How does a small protein grip a helical surface that is oily in the middle and polar toward its edges? That is the problem posed by this site on the lactose-specific EIIA component of the bacterial phosphotransferase system (PTS). Leucines and phenylalanines lie close to histidines, amides and acidic side chains, and a binder has to cover the nonpolar groups without leaving the polar ones cut off from both water and partners.

The target sequence is: MNTPTIDTEEISFQIITCAGDALSKMHQALACSKEKQFSEAARFMQEANASLNEGHNSHTRLLVAESEGACASYSTLLAHAQDSLMNALLAHTLFQEFIEIYQQLHGAHDESFNVNAS

The starting design, a three-helix minibinder of 74 residues, is: QSLDEINKEELRGIVRIIEGLIADVPDDPELQQALRDFRAVVRMMTVLGPGDPEAQEAMRRALAGISRLRREKQ

Predicted starting complex, target first:
Amino acid sequence: MNTPTIDTEEISFQIITCAGDALSKMHQALACSKEKQFSEAARFMQEANASLNEGHNSHTRLLVAESEGACASYSTLLAHAQDSLMNALLAHTLFQEFIEIYQQLHGAHDESFNVNAS
Amino acid sequence: QSLDEINKEELRGIVRIIEGLIADVPDDPELQQALRDFRAVVRMMTVLGPGDPEAQEAMRRALAGISRLRREKQ
């Protein structure tokens, strides 16, 4: 019977939500980079990474629960949630490279600010 | 709509971002070719699935190539 410490479908939705939030942040980061707002782009990428870590932690908790017998079933929703997380992890690497391309095209504002500190 | 279609739609979004970069970056043959190689790999992932080991390895190589090219143009 359900002794639900962990609900596989609920965790799957949490993972999908984390992946979607991360992708949303990455789109915002790229938009910031096109406007030469590289500090804001970096913050959005850090937030995206935090959402991905949360999704990974949720998935790890599910795997631990399965090994301890606390999770009742596998679901096809979980399989798709794992794919979404993998897509978002790959996208984070791609977006980071794209943002750095924009930074090279437009120069780095952070180094300019440091030079003027005196 | 199936969850497979949701995942493929995310990859299609990434293809559109790459196409935007191809239009936006300078007409540098090496950079343009690297972005087209990225696009081809992401399209391959859409067909094969994002968990496919060969697609993932092709992606790692494409990213390493762009990262190296970016450093050379610094």
């Amino acid at each position: 019977m359900n002794t639900p410490t962990i609900d596989t479908e609920e965790i799957s939705f949490q993972i999908i939500t984390c992946a979607g939030d991360a992708l949303s942040k990455m789109h915002q980061a790229l938009a910031c980079s096109k406007e030469k707002q590289f500090s804001e782009a970096a913050r959005f990428m850090q937030e995206a990474n935090a959402s991905l870590n949360e999704g990974h932690n949720s998935h790890t908790r599910l795997l631990v629960a399965e090994s301890e017998g606390a999770c009742a079933s596998y679901s096809t929703l979980l399989a798709h949630a794992q794919d979404s997380l993998m897509n978002a992890l790959l996208a984070h690497t791609l977006f980071q490279e794209f943002i750095e391309i924009y930074q090279q095209l437009h120069g780095a504002h952070d180094e300019s600010f440091n030079v003027n500190a005196s | 709509q199936s969850l497979d279609e949701i995942n493929k739609e995310e990859l299609r979004g990434i293809v559109r971002i790459i196409e935007g970069l191809i239009a936006d970056v300078p007409d540098d043959p090496e950079l343009q070719q690297a972005l087209r190689d990225f696009r081809a790999v992401v399209r391959m992932m859409t067909v094969l699935g994002p968990g496919d080991p060969e697609a993932q390895e092709a992606m790692r190589r494409a990213l390493a190539g762009i990262s190296r090219l970016r450093r050379e143009k610094q």

Every structure and verdict here is computed, reflecting how good an interface looks in prediction, and none has been tested by experiment. All edits are to the binder, and each variant is built on the best design so far and compared with it.

We begin in helix 1 with N7A, which removes an asparagine that hydrogen-bonds to the target's S84. We need a binder at least as good as the starting design, so does this variant clear the bar? Yes, it is predicted to match it. The alanine only grazes the target's N87, which suggests that the lost hydrogen bond is worth little in this setting. With no gain, the starting design stays.

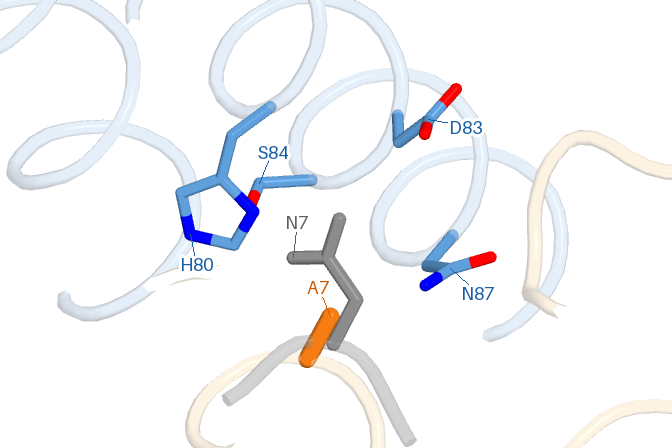
N7A, with the old side chain in gray, the new one in orange, and the target's H80, D83, S84 and N87 in blue. Only one of the repeated predictions is pictured each time, with dashes for its possible hydrogen bonds; the text counts only contacts that most of the models share.

Two turns along, I14A shortens an isoleucine that rests against the target's A91. What is the binding verdict? Indifferent: no real change is predicted. The alanine makes no lasting contact with the target, so the isoleucine's touch on A91 seems to contribute little to the starting design. We keep I14.

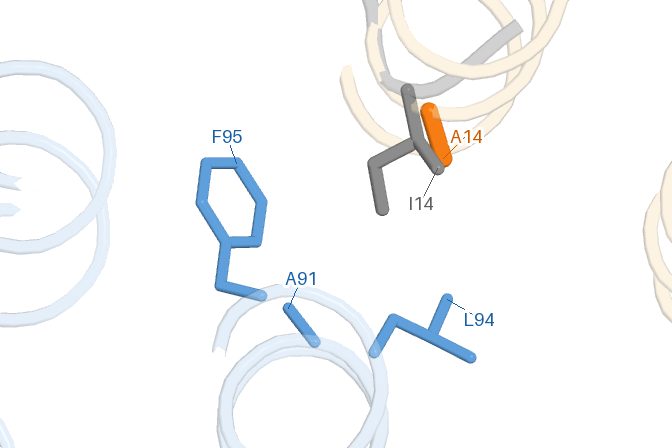
I14A beside the target's A91, L94 and F95.

In helix 2, L35V replaces a leucine that only brushes the target's F98. Would you call this variant better, worse or a tie? Better, and by a large predicted margin. The valine settles against F98, while the binder's I14 gains the target's F95 and its I18 gains both L94 and F95. Helix 3 gives up contacts with the target's L94 and Q104. The shorter side chain plausibly lets the bundle seat more closely on the hydrophobic patch, and L35V is carried forward.

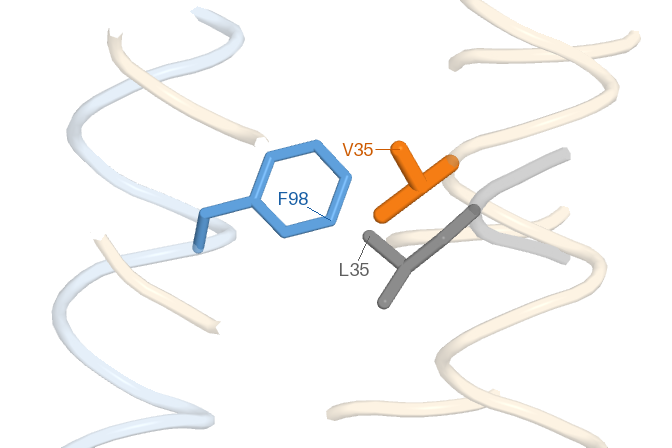
L35V next to the target's F98.

N7H returns to an asparagine that now hydrogen-bonds to the target's H80 and S84, leans on D83 and has a backbone hydrogen bond with N87. Does histidine here at least equal the best design so far? No, the prediction falls far short. The ring touches the target's D83 and hydrogen-bonds to N87, but the bonds to H80 and S84 are gone. Since alanine is tolerated in the starting design, the trouble may be fitting a bulky ring, or the asparagine may matter more now that it has more partners. N7 stays.

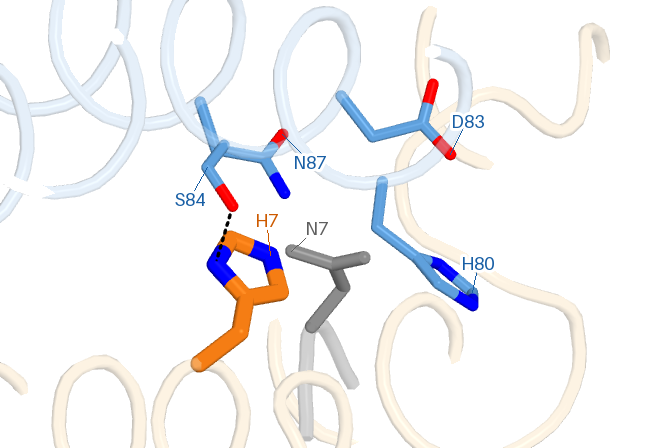
N7H among the target's H80, D83, S84 and N87.

Near the end of helix 3, K73R exchanges one positive side chain for another where the lysine lies along the target's I101 and L105. What does that do to binding? Very little, by prediction. The arginine only skims the target's I101, Q104 and L105, and the binder's L63 leaves the target's T93. These contacts can apparently loosen at little cost, and the lysine is retained.

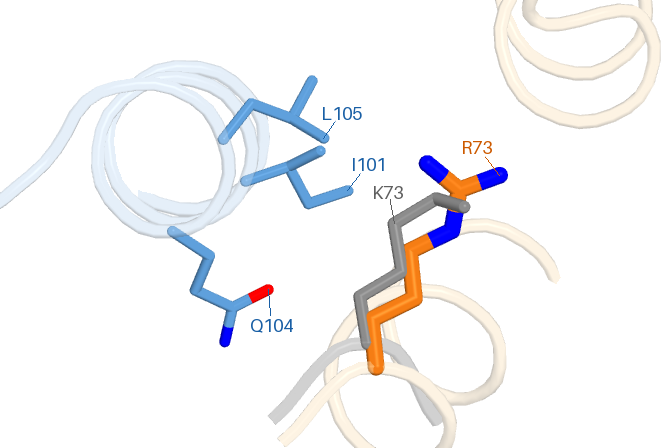
K73R with the target's I101, Q104 and L105.

M45V/R70Q alters two helices. The binder's M45 covers the target's L90, while R70 lies against the target's I101 and forms salt bridges with E97 and E100. Better, worse or tie? Far worse in the prediction, so neither edit is kept. The valine no longer reaches the target, and the glutamine keeps I101 but trades the salt bridges for a hydrogen bond to E100. The binder's I18 also loses the target's L94. Lost charge pairing and lost hydrophobic cover are both plausible causes, and this variant cannot separate them.

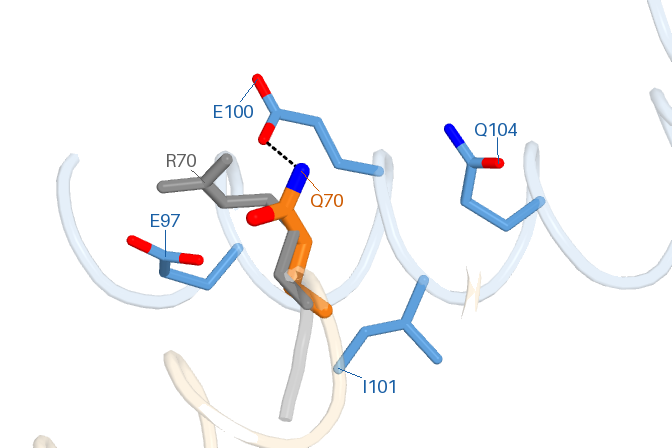
R70Q facing the target's E97, E100, I101 and Q104.

In the loop after helix 1, V25P replaces a valine nestled against the target's Y102 and L105. Is this variant at least as good as the best design so far? No, it is predicted to be much worse. The model cannot place it reliably on the target, so there are no new contacts to read. Proline restricts the backbone and lacks an amide hydrogen, which may distort the loop. We keep the valine.

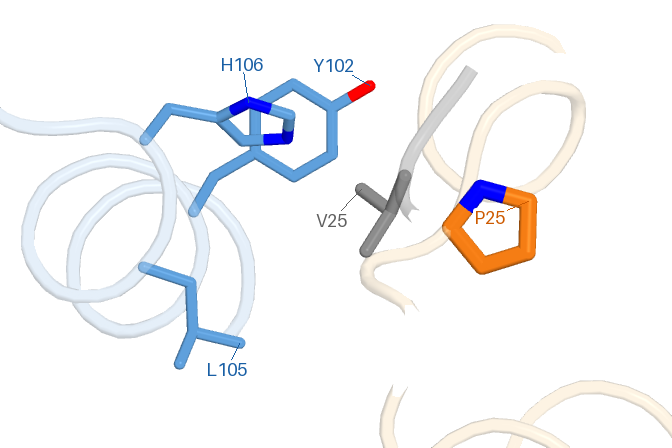
V25P near the target's Y102, L105 and H106.

Next door, D24S changes an aspartate that both presses against the target's Y102 and hydrogen-bonds to it. What is the verdict here? Strongly unfavorable: predicted binding is much weaker, and D24 stays. Serine preserves the hydrogen bond but loses the packing. The binder's P26 gains the target's L105, while farther off I6 and N7 lose their packing against the target's H80 and D83, respectively. Aspartate's size or charge may help position the whole of helix 1, something the hydrogen bond alone seems unable to do.

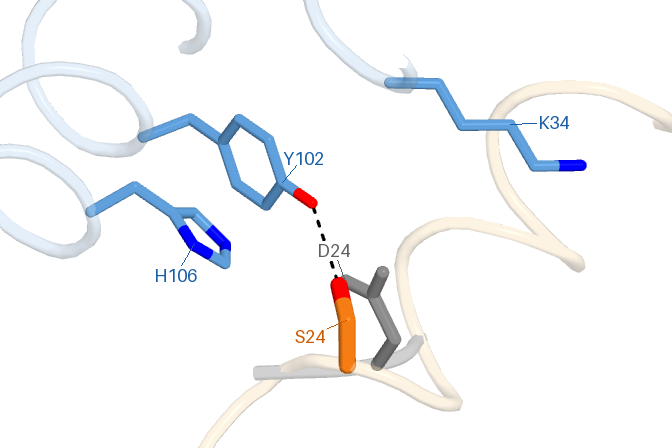
D24S with the target's K34, Y102 and H106.

At the binder's C terminus, Q74L replaces a glutamine in only glancing contact with the target's Q104. Which tag fits, better, worse or tie? Worse, according to the prediction, so the edit is dropped. Leucine makes the same faint contact, and the contacts do not explain the result. One possibility is that a largely exposed position suits a polar side chain.

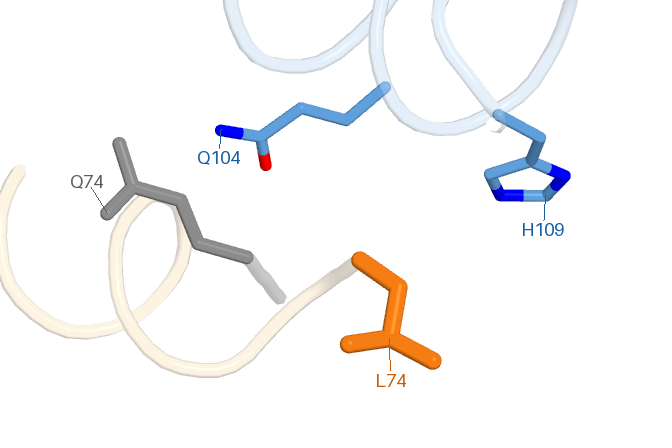
Q74L near the target's Q104 and H109.

Back in helix 2, F38V puts a small branched side chain in place of an aromatic ring that sits on the target's L94. Does it meet the standard of the best design so far? Yes, and it is predicted to surpass it. Valine keeps L94 and also reaches the target's F98, while the binder's K73 gains the target's Q104. As at position 35, less bulk may let the target's own large side chains nest against helix 2. F38V joins L35V in the best design so far.

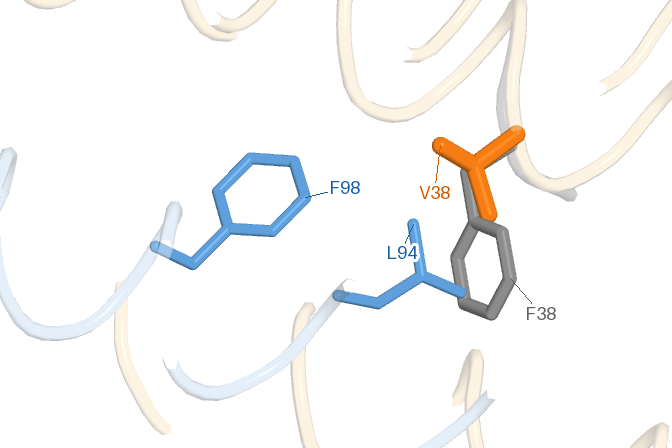
F38V against the target's L94 and F98.

L3R/I14K brings two positive charges into helix 1, where L3 touches the target's T76 and H80 and I14 touches its A91 and F95. How does binding fare? Badly: it is predicted to be far weaker, and no dependable bound arrangement emerges. Alanine at position 14 is tolerated in the starting design, but lysine would put a charge against a nonpolar surface, a likely penalty. The arginine could also be responsible, and both edits are discarded.

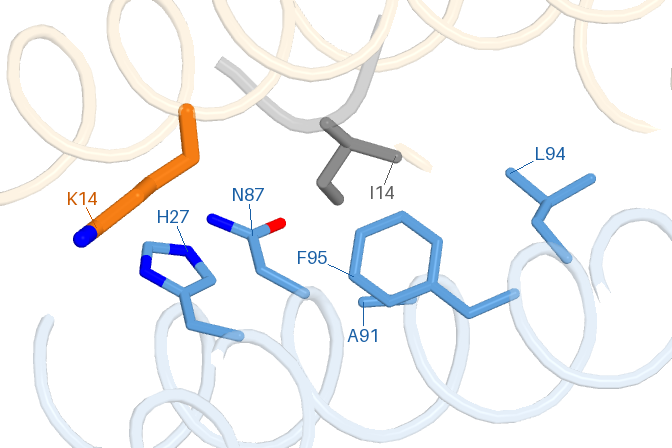
I14K, with the variant laid onto the earlier design's pose, beside the target's H27, N87, A91, L94 and F95.

In L31Y/K73M, the outgoing leucine contacts the target's F98 and I101, and the outgoing lysine its Q104 and L105. Is the pair better, worse or a tie? Worse, by a wide predicted margin. Tyrosine touches the target's I101 and L105 but leaves F98, while methionine lies along I101, Q104 and L105. The binder's L69 loses the target's I101, though its L21 gains the target's K34. A larger residue displaced from F98 could explain the drop, but so could the lost charge at position 73. Neither edit is kept.

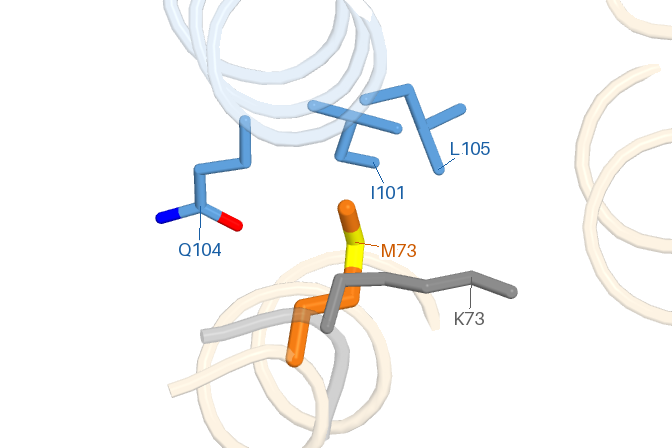
K73M alongside the target's I101, Q104 and L105.

D4E/I17A lengthens an aspartate that sits near the like charge of the target's D83, and trims an isoleucine that touches the target's H27, L30 and F95. Does this variant clear the bar? Yes, it is predicted to beat the best design so far. The glutamate has no persistent target contact, and the alanine keeps only F95. The binder's K73 regains the target's I101, while G20 loses a backbone hydrogen bond to the target's K34. Eased repulsion, reduced crowding or both may be at work. Neither edit is tested alone, and they go forward together.

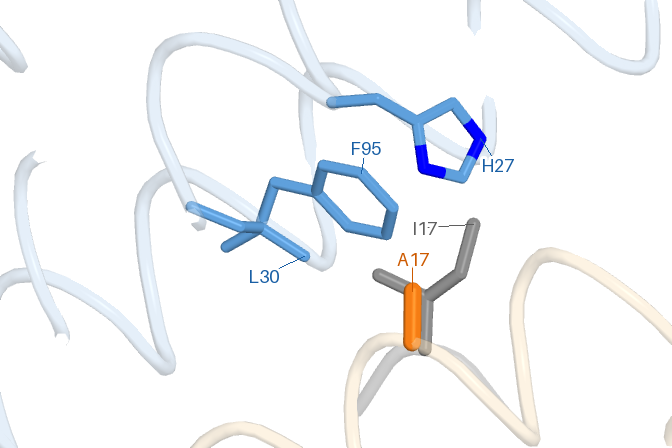
I17A opposite the target's H27, L30 and F95.

In helix 3, M59F puts a ring where methionine meets the target's L90. What is the binding verdict? Neutral, with no real change predicted. Phenylalanine spreads over the target's L90, T93 and L94, and a few contacts appear elsewhere, but the binder's L63 loses the target's L94, and L31 and K73 both lose the target's I101. Gains and losses seem to cancel, so M59 stays.

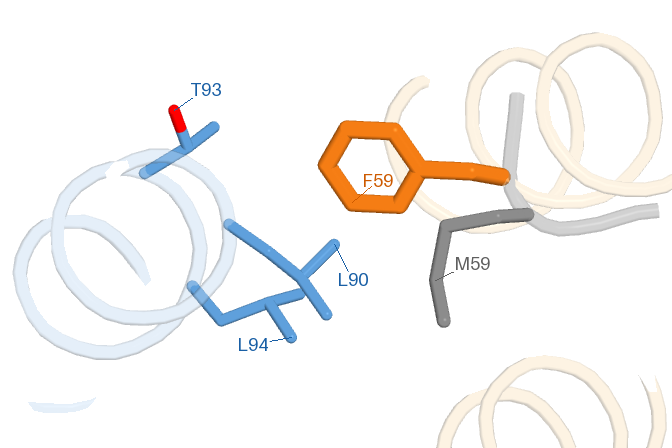
M59F over the target's L90, T93 and L94.

A34I enlarges a helix 2 alanine that lies against the target's F98. Better, worse or tie? A predicted tie. Despite its size, isoleucine makes only slight contact with F98. Elsewhere the binder gains contacts with the target's H80, D83 and L94 and loses some with E97 and I101. The interface appears to accommodate the bulk without profiting from it, and we keep the alanine.

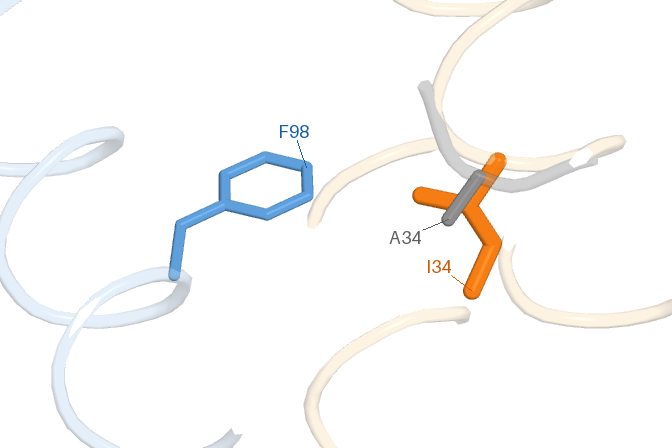
A34I beside the target's F98.

I66M offers a flexible, unbranched chain where isoleucine contacts the target's E97 and F98. Can it hold level with the best design so far? Yes, in the prediction it matches it. Methionine keeps both partners, although the binder's L63, R70 and K73 each shed some packing. Either hydrophobic shape seems adequate here, and I66 remains.

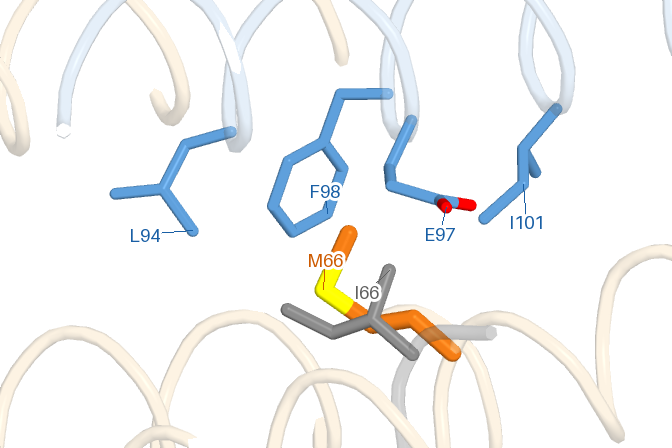
I66M with the target's L94, E97, F98 and I101.

K73R comes up again, now in a design that also carries F38V and D4E/I17A, with the lysine resting on the target's I101 and L105. What is the verdict in this setting? Indifferent once more: predicted binding hardly moves. Arginine lightly touches the target's Q104 and L105, and the binder's R70 gains a backbone hydrogen bond with Q104. The two ties suggest that either long, positive side chain will serve, and the lysine stays.

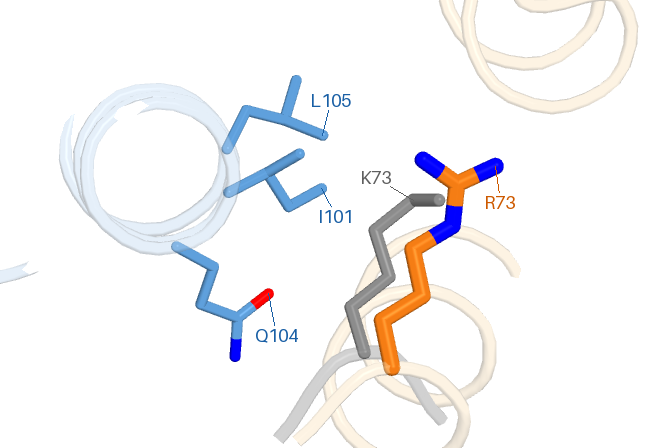
K73R near the target's I101, Q104 and L105.

At the start of helix 1, L3F replaces a leucine that lies against the target's T76 and H80 and has a backbone hydrogen bond with H80. Would you tag it better, worse or tie? The prediction is a tie. The ring keeps both packing partners and adds the target's L77, but the hydrogen bond disappears. This looks like an even trade, and L3 is retained.

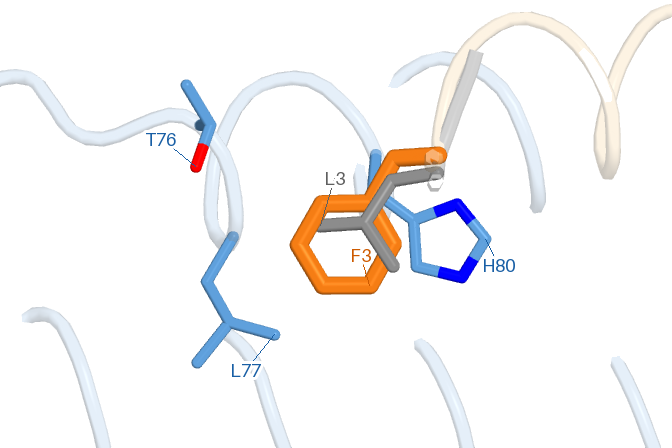
L3F beside the target's T76, L77 and H80.

I18W/P50Y introduces two aromatic rings. The binder's I18 sits among the target's L94, F95 and F98, while P50, in the loop after helix 2, touches the target's M86. Does the pair measure up to the best design so far? No, it is predicted to fall far short. Tryptophan keeps the same partners, and tyrosine adds the target's D83 and a hydrogen bond to N87. Yet although the binder's I22 gains the target's F98, its V35 loses that ring, A17 loses the target's F95, and D24 loses its hydrogen bond to the target's Y102. Tryptophan may wedge the surfaces apart, or replacing proline may unsettle the loop. Both edits are dropped.

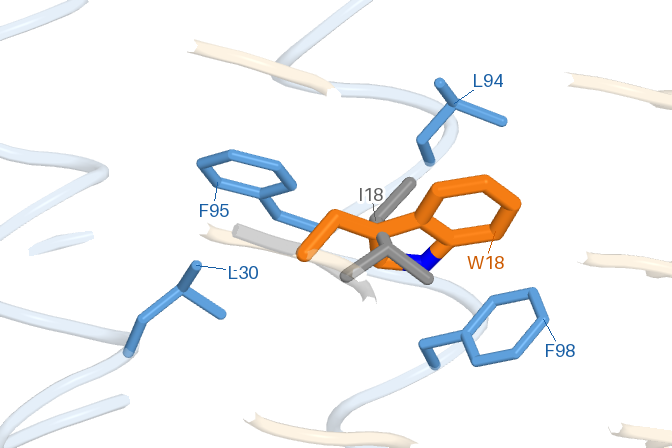
I18W among the target's L30, L94, F95 and F98.

The best design overall carries D4E/I17A/L35V/F38V. It is predicted to bind far better than the starting design, and its interface is modelled with confidence.

Its sequence is: QSLEEINKEELRGIVRAIEGLIADVPDDPELQQAVRDVRAVVRMMTVLGPGDPEAQEAMRRALAGISRLRREKQ

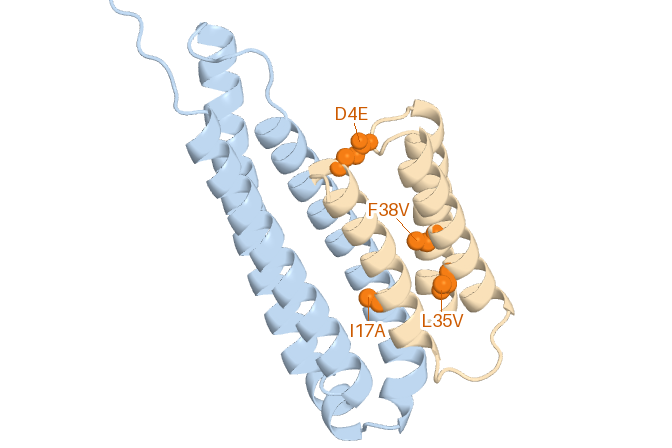
The whole final complex, with the target in pale blue, the binder in pale orange, and the side chains that differ from the start as orange spheres.

So what does this target want from a binder? The predictions favor a close-fitting nonpolar surface around the target's L94, F95 and F98, supplied by the binder's I14, A17, I18, L21, L31, A34, V35, V38, L63 and I66. The clearest evidence is at binder positions 35 and 38, where compact valines each outperform a larger residue. Extra bulk at positions 3, 34 and 59 brings no predicted gain.

Around that center, the favored design pairs polar groups with polar partners. Its N7 hydrogen-bonds to the target's H80 and S84, its D24 and V25 hold the target's Y102, and its R70 forms salt bridges with the target's E97 and E100. The long M45 reaches the target's L90, though its value is tested only together with that of R70. Lysine or arginine suits position 73, and glutamine fares better than leucine at 74. Glutamate at 4, clear of the target's D83, is favored jointly with alanine at 17.

The predictions argue against histidine at binder position 7, serine at 24 and proline at 25. Less specifically, since the edits come in pairs, they also disfavor positive charges at 3 and 14, tyrosine at 31 with methionine at 73, and large rings at 18 and 50. On the whole they favor modest hydrophobic side chains that leave room for the target's own rings, with the polar contacts at the rim kept in place.